# Side-chain changes in a nanobody designed against an XRE family regulator

The target was an XRE family transcriptional regulator from Bacteroidota, possibly a single domain of it.

Target sequence: MDEIYKTKAIFRIEYELIFNIKGLRGERGWSQEVLSGKMGLAENFVGKCESLDQPEKYNLRHLGILKKVFGLKSLDDFFPNGIPKDEQIVIHYKKYLRKRLTGLIRN

Starting nanobody, numbered sequentially rather than by an antibody scheme: EVQLVESGGGLVQAGESLRLSCAASGSTYGINAMGWYRQPPGKQREGVAAIYRTGVTRYAESVKGRFAISKANAKNTVYLQMNSLRPEDTAVYYCKVEEPYIDYWGQGTQVTVSS

Predicted structure:
């Protein structure tokens, strides 16, 4: 079984933003593709934002769109516990490198 | 890295109840959601129930009114109370724990409901 260990340093505020947006879409039963469509973006956009292996991040324009899509009253609702400490956190994760058989590898 | 310990499966007769549990450990930055999926014989894995950090719950239509998901926040433990079990509930039940970027899956526990 082929696997590699990876590490990524990300800013805590970016981690918490993903945490809260993923929670908001999950509570509504929305897939990544459904939310991307509601944002008017490519269907894989939200999935890329939620992946450590992809460079996509939510920007200020996206937060404006998401506020309307989620029906939020304030941008503070993306950070219900306030703005986090200005720091990086380190995420350790495995990536499985399975291939050769059509359709067998999933994230 | 999150580690999951599942328990509570088994063989029961139709109409009986079971309670599944799943304890998560090793989460550093918080768990977004916890839930249960099942894979019936010969079928694809399907969602059963989920509970989110806010306490919001979601259920598959086929289990609404019979199953109840709950969590013990202090223990990072999720429970699935399965009442009025039917033969079609027979499946391997998998705990799923969501962090923002990484989903973790349990090894699965067999639930078999005989008529």
């Amino acid at each position: 079984m082929d696997e590699i260990y990876k590490t990524k340093a990300i800013f805590r505020i970016e981690y918490e933003l993903i945490f809260n947006i993923k929670g908001l879409r999950g509570e509504r039963g929305w897939s990544q593709e459904v939310l991307s469509g509601k944002m008017g973006l490519a269907e894989n956009f939200v999935g890329k934002c939620e992946s450590l292996d992809q460079p996509e991040k939510y920007n200020l324009r996206h937060l404006g769109i998401l506020k309307k899509v989620f029906g939020l009253k304030s941008l503070d609702d993306f950070f219900p516990n306030g703005i986090p400490k200005d720091e990086q956190i380190v995420i350790h994760y495995k990536k499985y490198l399975r291939k050769r058989l059509t359709g067998l590898i999933r994230n | 890295e999150v580690q999951l310990v599942e328990s509570g499966g088994g063989l029961v007769q139709a109409g009986e109840s079971l309670r599944l549990s799943c304890a998560a450990s090793g989460s550093t930055y918080g768990i977004n959601a916890m839930g249960w999926y099942r894979q019936p014989p010969g079928k694809q894995r399907e969602g059963v129930a989920a509970i989110y950090r806010t306490g919001v719950t979601r259920y598959a239509e086929s289990v609404k009114g019979r199953f109840a998901i709950s969590k013990a926040n202090a223990k990072n433990t999720v429970y699935l109370q399965m009442n009025s079990l039917r033969p079609e509930d027979t499946a391997v039940y998998y705990c799923k724990v969501e962090e923002p970027y990484i989903d973790y899956w349990g090894q699965g526990t067999q639930v078999t409901v005989s008529s």

All structures and shifts in binding described here were computed, and none was measured.

## Candidate 1: Arg58→His and Glu98→Trp

In the starting nanobody, Arg58 of CDR2 lay against the target's Glu27, Arg28 and Gly29, while Glu98 of CDR3 only grazed its Lys22. Replacing both was predicted to impair binding severely, and no reliable complex emerged. Each change removed a charge complementary to a nearby target residue, so either could have been responsible.

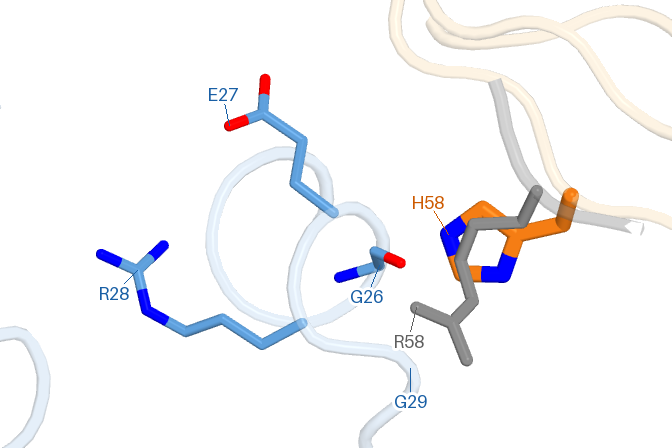
Arg58→His near the target's Glu27, Arg28 and Gly29, with the old side chain gray, the new one orange and target residues blue. In every panel, a dashed line is a polar contact in that particular model; the text counts only contacts that most of the models share.

## Candidate 2: Thr54→Asp and Val56→Leu

Both CDR2 residues rested on the target's Glu27, and Thr54 also hydrogen-bonded to it. Predicted binding suffered greatly, and the nanobody could not be placed with confidence. Aspartate may have been repelled by the glutamate, though crowding by the larger leucine was also possible.

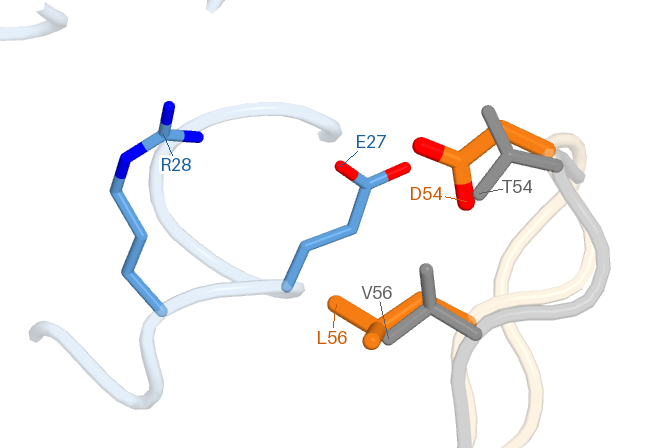
Thr54→Asp and Val56→Leu beside the target's Glu27 and Arg28, overlaid on the earlier pose.

## Candidate 3: Arg53→Leu and Thr54→Asn

Arg53 of CDR2 touched the target's Phe19 and hydrogen-bonded to its Asn20, while Thr54 engaged Glu27. This pair was predicted to impair binding sharply.

Leu53 still met Phe19 but could not make the hydrogen bond, whereas Asn54 preserved threonine's contacts. The binder's Val56 also left the target's Glu27, and its Tyr101 left Ile10. Losing a long, charged side chain at 53 may have mattered, but the changes were not separated.

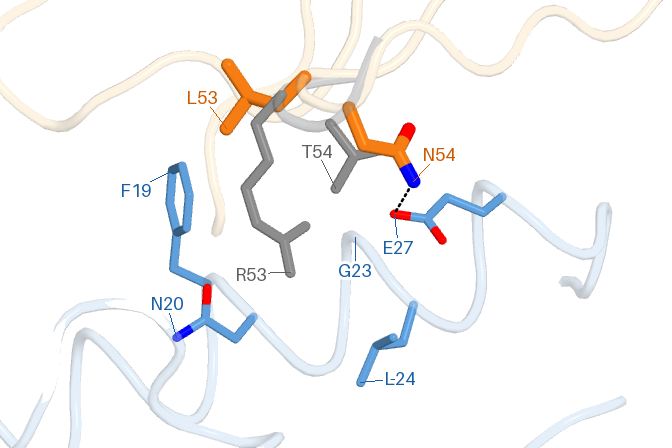
Arg53→Leu and Thr54→Asn with the target's Phe19, Asn20 and Glu27.

## Candidate 4: Tyr29→Arg and Tyr52→Ser

Tyr29 of CDR1 covered the target's Arg12, Tyr15 and Ile89. Tyr52 of CDR2 lay along its Gly26 and Glu27, hydrogen-bonding to the Gly26 backbone. The changes were predicted to impair binding heavily and left the arrangement of the complex uncertain. Removing two broad rings probably sacrificed packing at two separate sites.

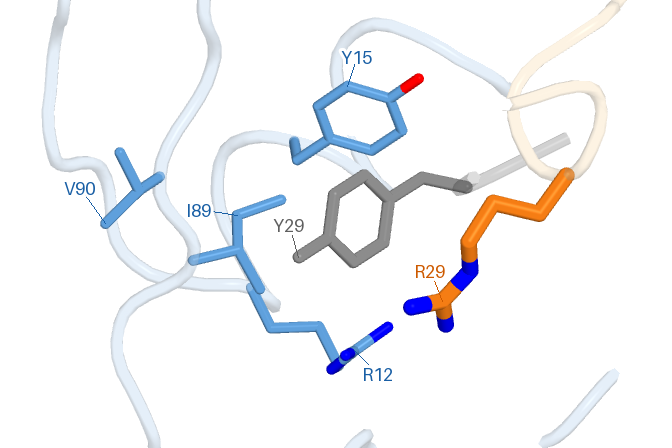
Tyr29→Arg near the target's Arg12, Tyr15 and Ile89, overlaid on the earlier pose.

## Candidate 5: Tyr29→Arg and Val56→Asn

Here the replacement of Tyr29, which spanned the target's Arg12, Tyr15 and Ile89, was paired with a change to Val56, which touched Glu27. A large loss of binding was predicted.

Arg29 reached only Tyr15. Asn56 traded packing on Glu27 for a hydrogen bond, and the binder's Tyr101 picked up the target's Lys8. Arginine plausibly suited a partly hydrophobic patch that already held a positive charge poorly, although Asn56 may have shared the blame.

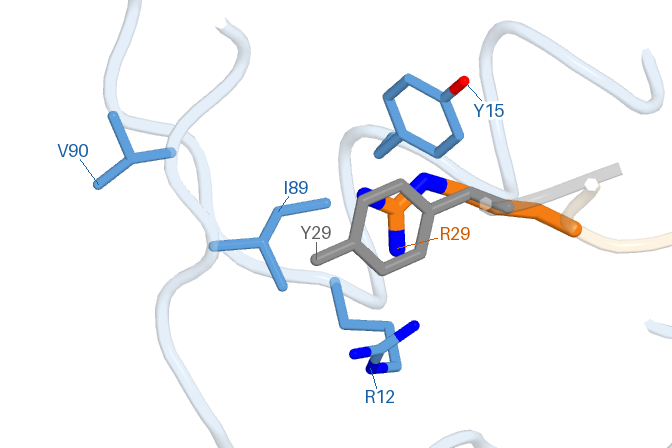
Tyr29→Arg with the target's Arg12, Tyr15 and Ile89.

## Candidate 6: Thr54→Glu and Arg58→Phe

The binder's Thr54 hydrogen-bonded to the target's Glu27, and its Arg58 ran along Glu27, Arg28 and Gly29. These changes, too, were predicted to impair binding greatly, with no dependable pose to inspect. Adding an acid while removing a base probably made CDR2 a poorer electrostatic partner for Glu27.

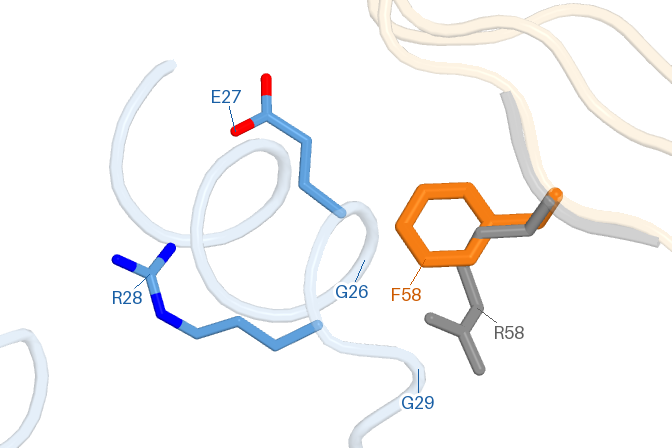
Arg58→Phe near the target's Glu27, Arg28 and Gly29, overlaid on the earlier pose.

## Candidate 7: Tyr52→Met

The binder's Tyr52, which packed over the target's Gly26 and Glu27 and bonded to the Gly26 backbone, was changed alone. That was enough to impair predicted binding severely and leave no trustworthy complex. Glycine exposes the surface of a helix to a flat ring, and flexible methionine, lacking both ring and hydroxyl, probably could not exploit it.

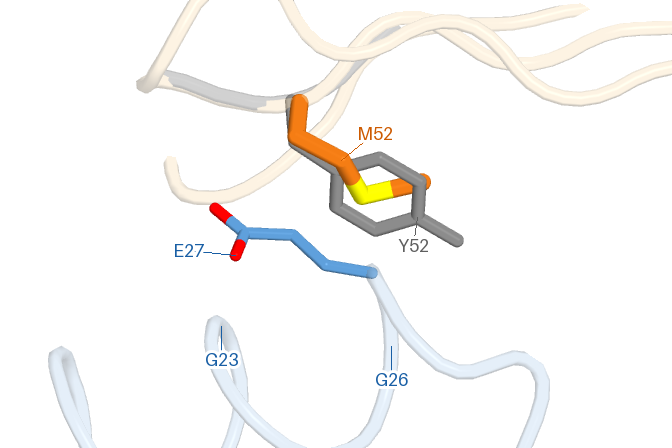
Tyr52→Met beside the target's Gly23, Gly26 and Glu27, overlaid on the earlier pose.

## Candidate 8: Ile31→Phe and Tyr101→Phe

Ile31 of CDR1 only brushed the target's Phe19. Tyr101 of CDR3 sat among its Ile10, Tyr15, Ile18, Glu50, Ser51, Leu52 and Ile91. Together the changes were predicted to improve binding, and this candidate replaced the starting nanobody as the best design so far.

Phe31 remained peripheral, while Phe101 kept all of tyrosine's partners and added Lys8. The binder's Asn32 gained the target's Lys22, and its Ile102 lost Tyr93. A ring without a hydroxyl might suit this largely hydrophobic pocket, but the gain could not be assigned to either change.

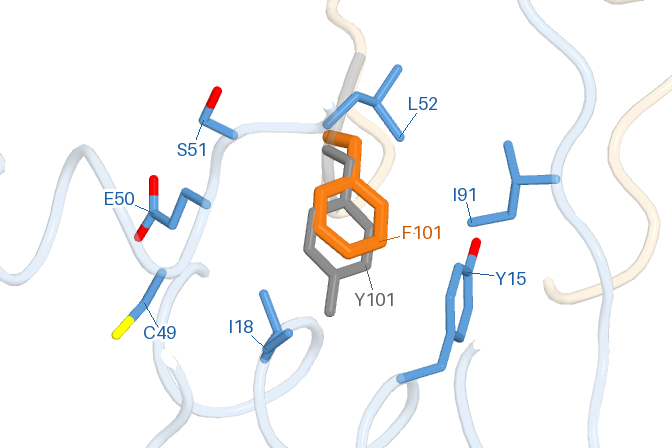
Tyr101→Phe among the target's Tyr15, Ile18, Glu50, Leu52 and Ile91.

## Candidate 9: Phe31→Tyr and Arg58→Val

In the best design so far, Phe31 skimmed the target's Phe19, and Arg58 touched its Glu27 and Gly29. Changing both was predicted to impair binding drastically, and no convincing pose was found. Valine lacks arginine's reach and charge, making it the likelier cause, though the added hydroxyl at 31 was not tested alone.

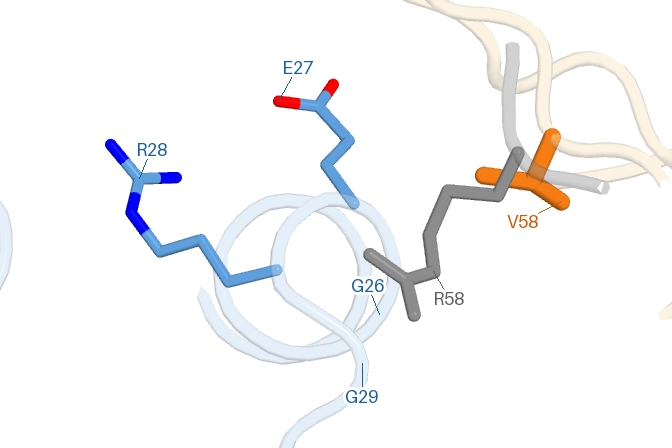
Arg58→Val near the target's Gly26, Glu27, Arg28 and Gly29.

## Candidate 10: Pro100→Ala

Pro100 of CDR3 nestled against the target's Tyr15, Ile18 and Phe19, and its backbone hydrogen-bonded to Lys22. Alanine was predicted to improve binding and was carried forward with Phe31 and Phe101 in the new best design so far.

Ala100 kept the backbone bond and the contacts with Tyr15 and Phe19, but no longer reached Ile18. The binder's Glu98 settled against the target's Lys22, while its Asn32 left Lys22 and its Phe101 left Lys8. These contacts did not clearly explain the gain. Removing proline's backbone constraint may have let the loop sit more comfortably.

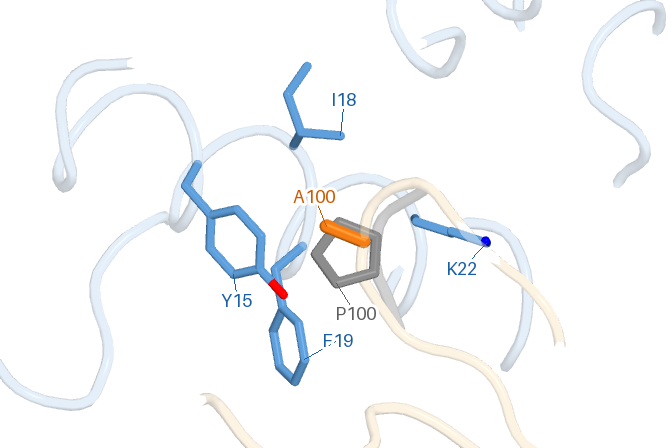
Pro100→Ala with the target's Tyr15, Ile18, Phe19 and Lys22.

## Candidate 11: Glu98→Tyr and Asp103→Ala

Both CDR3 acids met the target's Lys22, Glu98 by packing and Asp103 through a salt bridge. Against the best design so far, the prediction was for greatly impaired binding. Neither replacement kept a stable contact with the target. The lysine had lost both neighboring negative charges, a likely cause, although their separate contributions remained unknown.

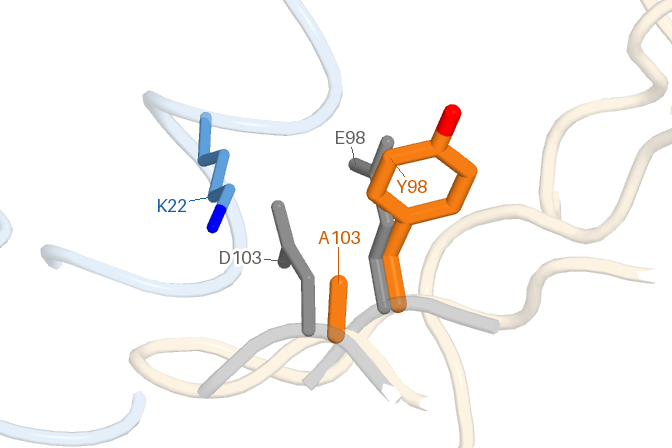
Glu98→Tyr and Asp103→Ala around the target's Lys22.

## Candidate 12: Phe101→Tyr

The binder's Phe101 filled the target pocket formed by Ile10, Tyr15, Ile18, Glu50, Ser51, Leu52 and Ile91. Restoring the hydroxyl was predicted to leave binding essentially unchanged, and phenylalanine was retained.

Tyr101 kept every partner except Ile10, and the binder's Ile102 regained the target's Tyr93. The pocket apparently accepted either ring, at least alongside Ala100. This cautioned against crediting the gain in candidate 8 to loss of the hydroxyl alone.

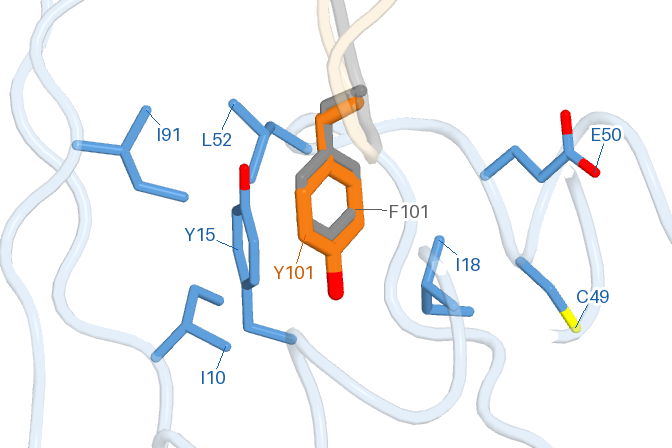
Phe101→Tyr among the target's Ile10, Tyr15, Ile18, Leu52 and Ile91.

## Candidate 13: Phe101→Leu

The same binder ring, reaching from the target's Tyr15 and Ile18 across to Leu52 and Ile91, was exchanged for an aliphatic side chain. Leucine was predicted to impair binding and was not kept.

Leu101 touched only the target's Tyr15, Ile18 and Phe19, and the nanobody shifted. Its Tyr29 exchanged Arg12 and Ile89 for Phe19, and its Asn32 lost a hydrogen bond to the Phe19 backbone. A new salt bridge from the binder's Glu98 to Lys22 and contact from its Ile102 to Tyr93 did not compensate. The pocket seemed to need a ring's size and shape as well as hydrophobicity.

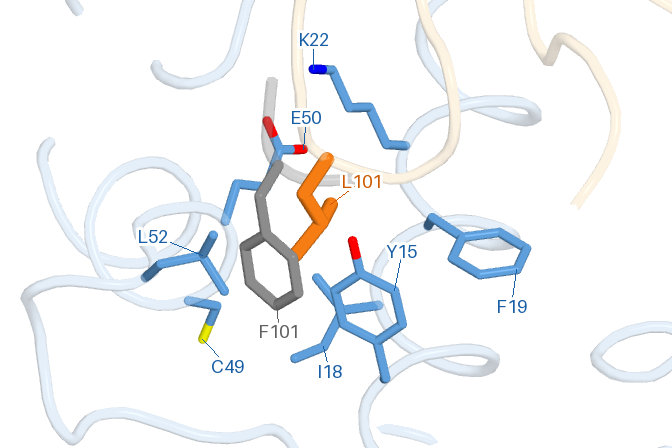
Phe101→Leu with the target's Tyr15, Ile18, Phe19 and Leu52.

## Candidate 14: Tyr52→Leu

The binder's Tyr52 still lay over the target's Gly26 and Glu27 and bonded to the Gly26 backbone. Leucine was predicted to impair binding sharply relative to the best design so far.

Leu52 touched only Glu27. The binder's Arg58 took up a hydrogen bond to the Gly26 backbone, but its Thr54 lost the bond to Glu27, Val56 lost its packing there, and Glu98 left the target's Lys22. Taken with the methionine result, this suggested that tyrosine both gripped the helix and positioned its neighbors.

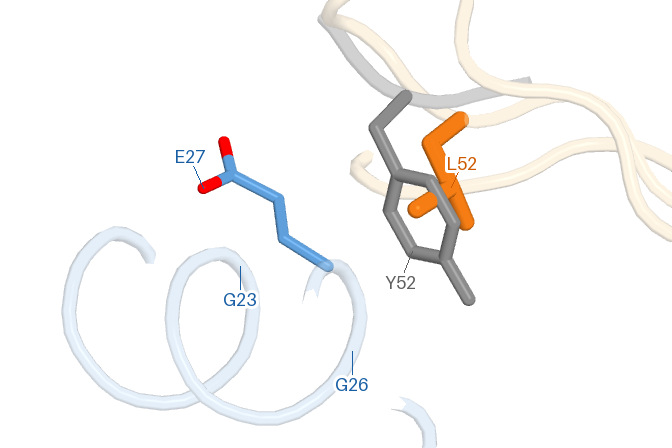
Tyr52→Leu beside the target's Gly23, Gly26 and Glu27.

## Candidate 15: Arg58→Thr

The binder's Arg58, lying against the target's Glu27 and Gly29, was changed on its own. Predicted binding was impaired, so arginine stayed. Thr58 made only glancing contact with Glu27, suggesting that length, and perhaps positive charge, mattered here. The steeper predicted losses with histidine, phenylalanine and valine had each involved a second change.

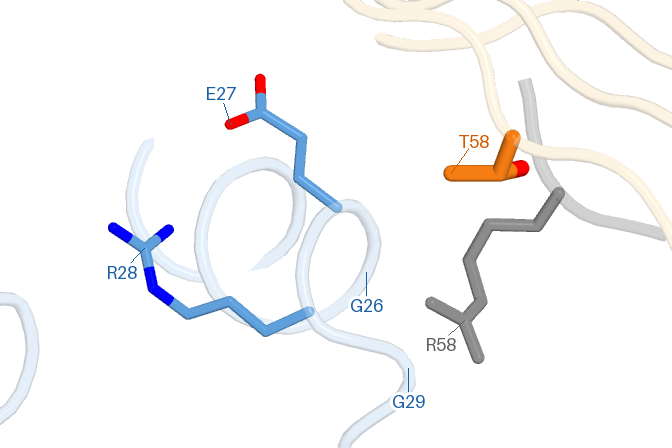
Arg58→Thr near the target's Glu27, Arg28 and Gly29.

## Candidate 16: Arg53→Lys

In the best design so far, Arg53 leaned on the target's Phe19 without its earlier hydrogen bond to Asn20. Lysine made no appreciable difference to predicted binding and was not adopted. It preserved the Phe19 contact, while the binder's Arg58 regained the target's Arg28. Either long, basic side chain seemed able to lie against the aromatic ring.

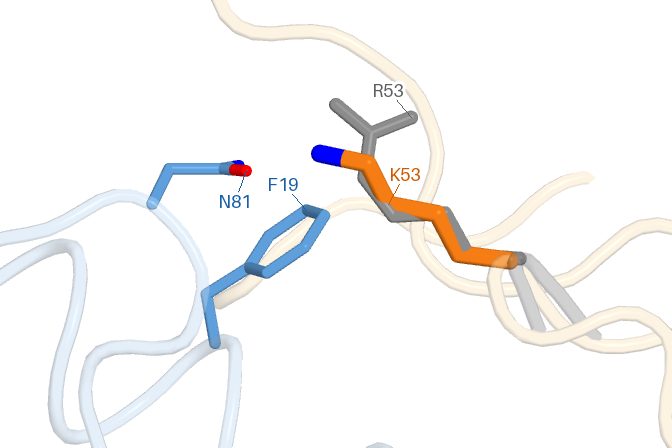
Arg53→Lys with the target's Phe19 and Asn81.

## The final design

The best design overall was candidate 10, carrying Ile31→Phe, Pro100→Ala and Tyr101→Phe. It had a confidently modelled interface and was predicted to improve binding greatly over the starting nanobody.

Final sequence: EVQLVESGGGLVQAGESLRLSCAASGSTYGFNAMGWYRQPPGKQREGVAAIYRTGVTRYAESVKGRFAISKANAKNTVYLQMNSLRPEDTAVYYCKVEEAFIDYWGQGTQVTVSS

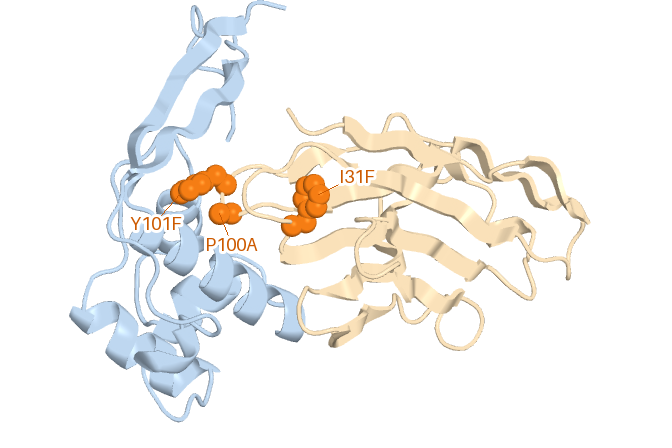
The final complex, with the target pale blue, the binder pale orange and side chains that differ from the start as orange spheres.

## What the target wanted from a binder

In CDR3, the predictions favored an aromatic ring at 101, either phenylalanine or tyrosine, for the target pocket lined by Tyr15, Ile18, Leu52 and Ile91. Alanine was preferred to proline at 100. The binder's Glu98 and Asp103, together with the backbone at 99 and 100, surrounded the target's Lys22.

In CDR2, the clearest preferences were Tyr52 over the target's Gly26 and the long Arg58 beside its Glu27. Arginine or lysine served at 53. The evidence for keeping the small Thr54 and Val56 against Glu27 came only from paired changes, as did that for CDR1's Tyr29 on the target's Arg12, Tyr15 and Ile89. The binder's Phe31 accompanied a predicted gain but hardly contacted the target.

The predictions argued against aliphatic replacements for the rings at 52 and 101, and against shortening the side chain at 58. More tentatively, they disfavored an acid at 54, arginine at 29, and removal of both acids around the target's Lys22.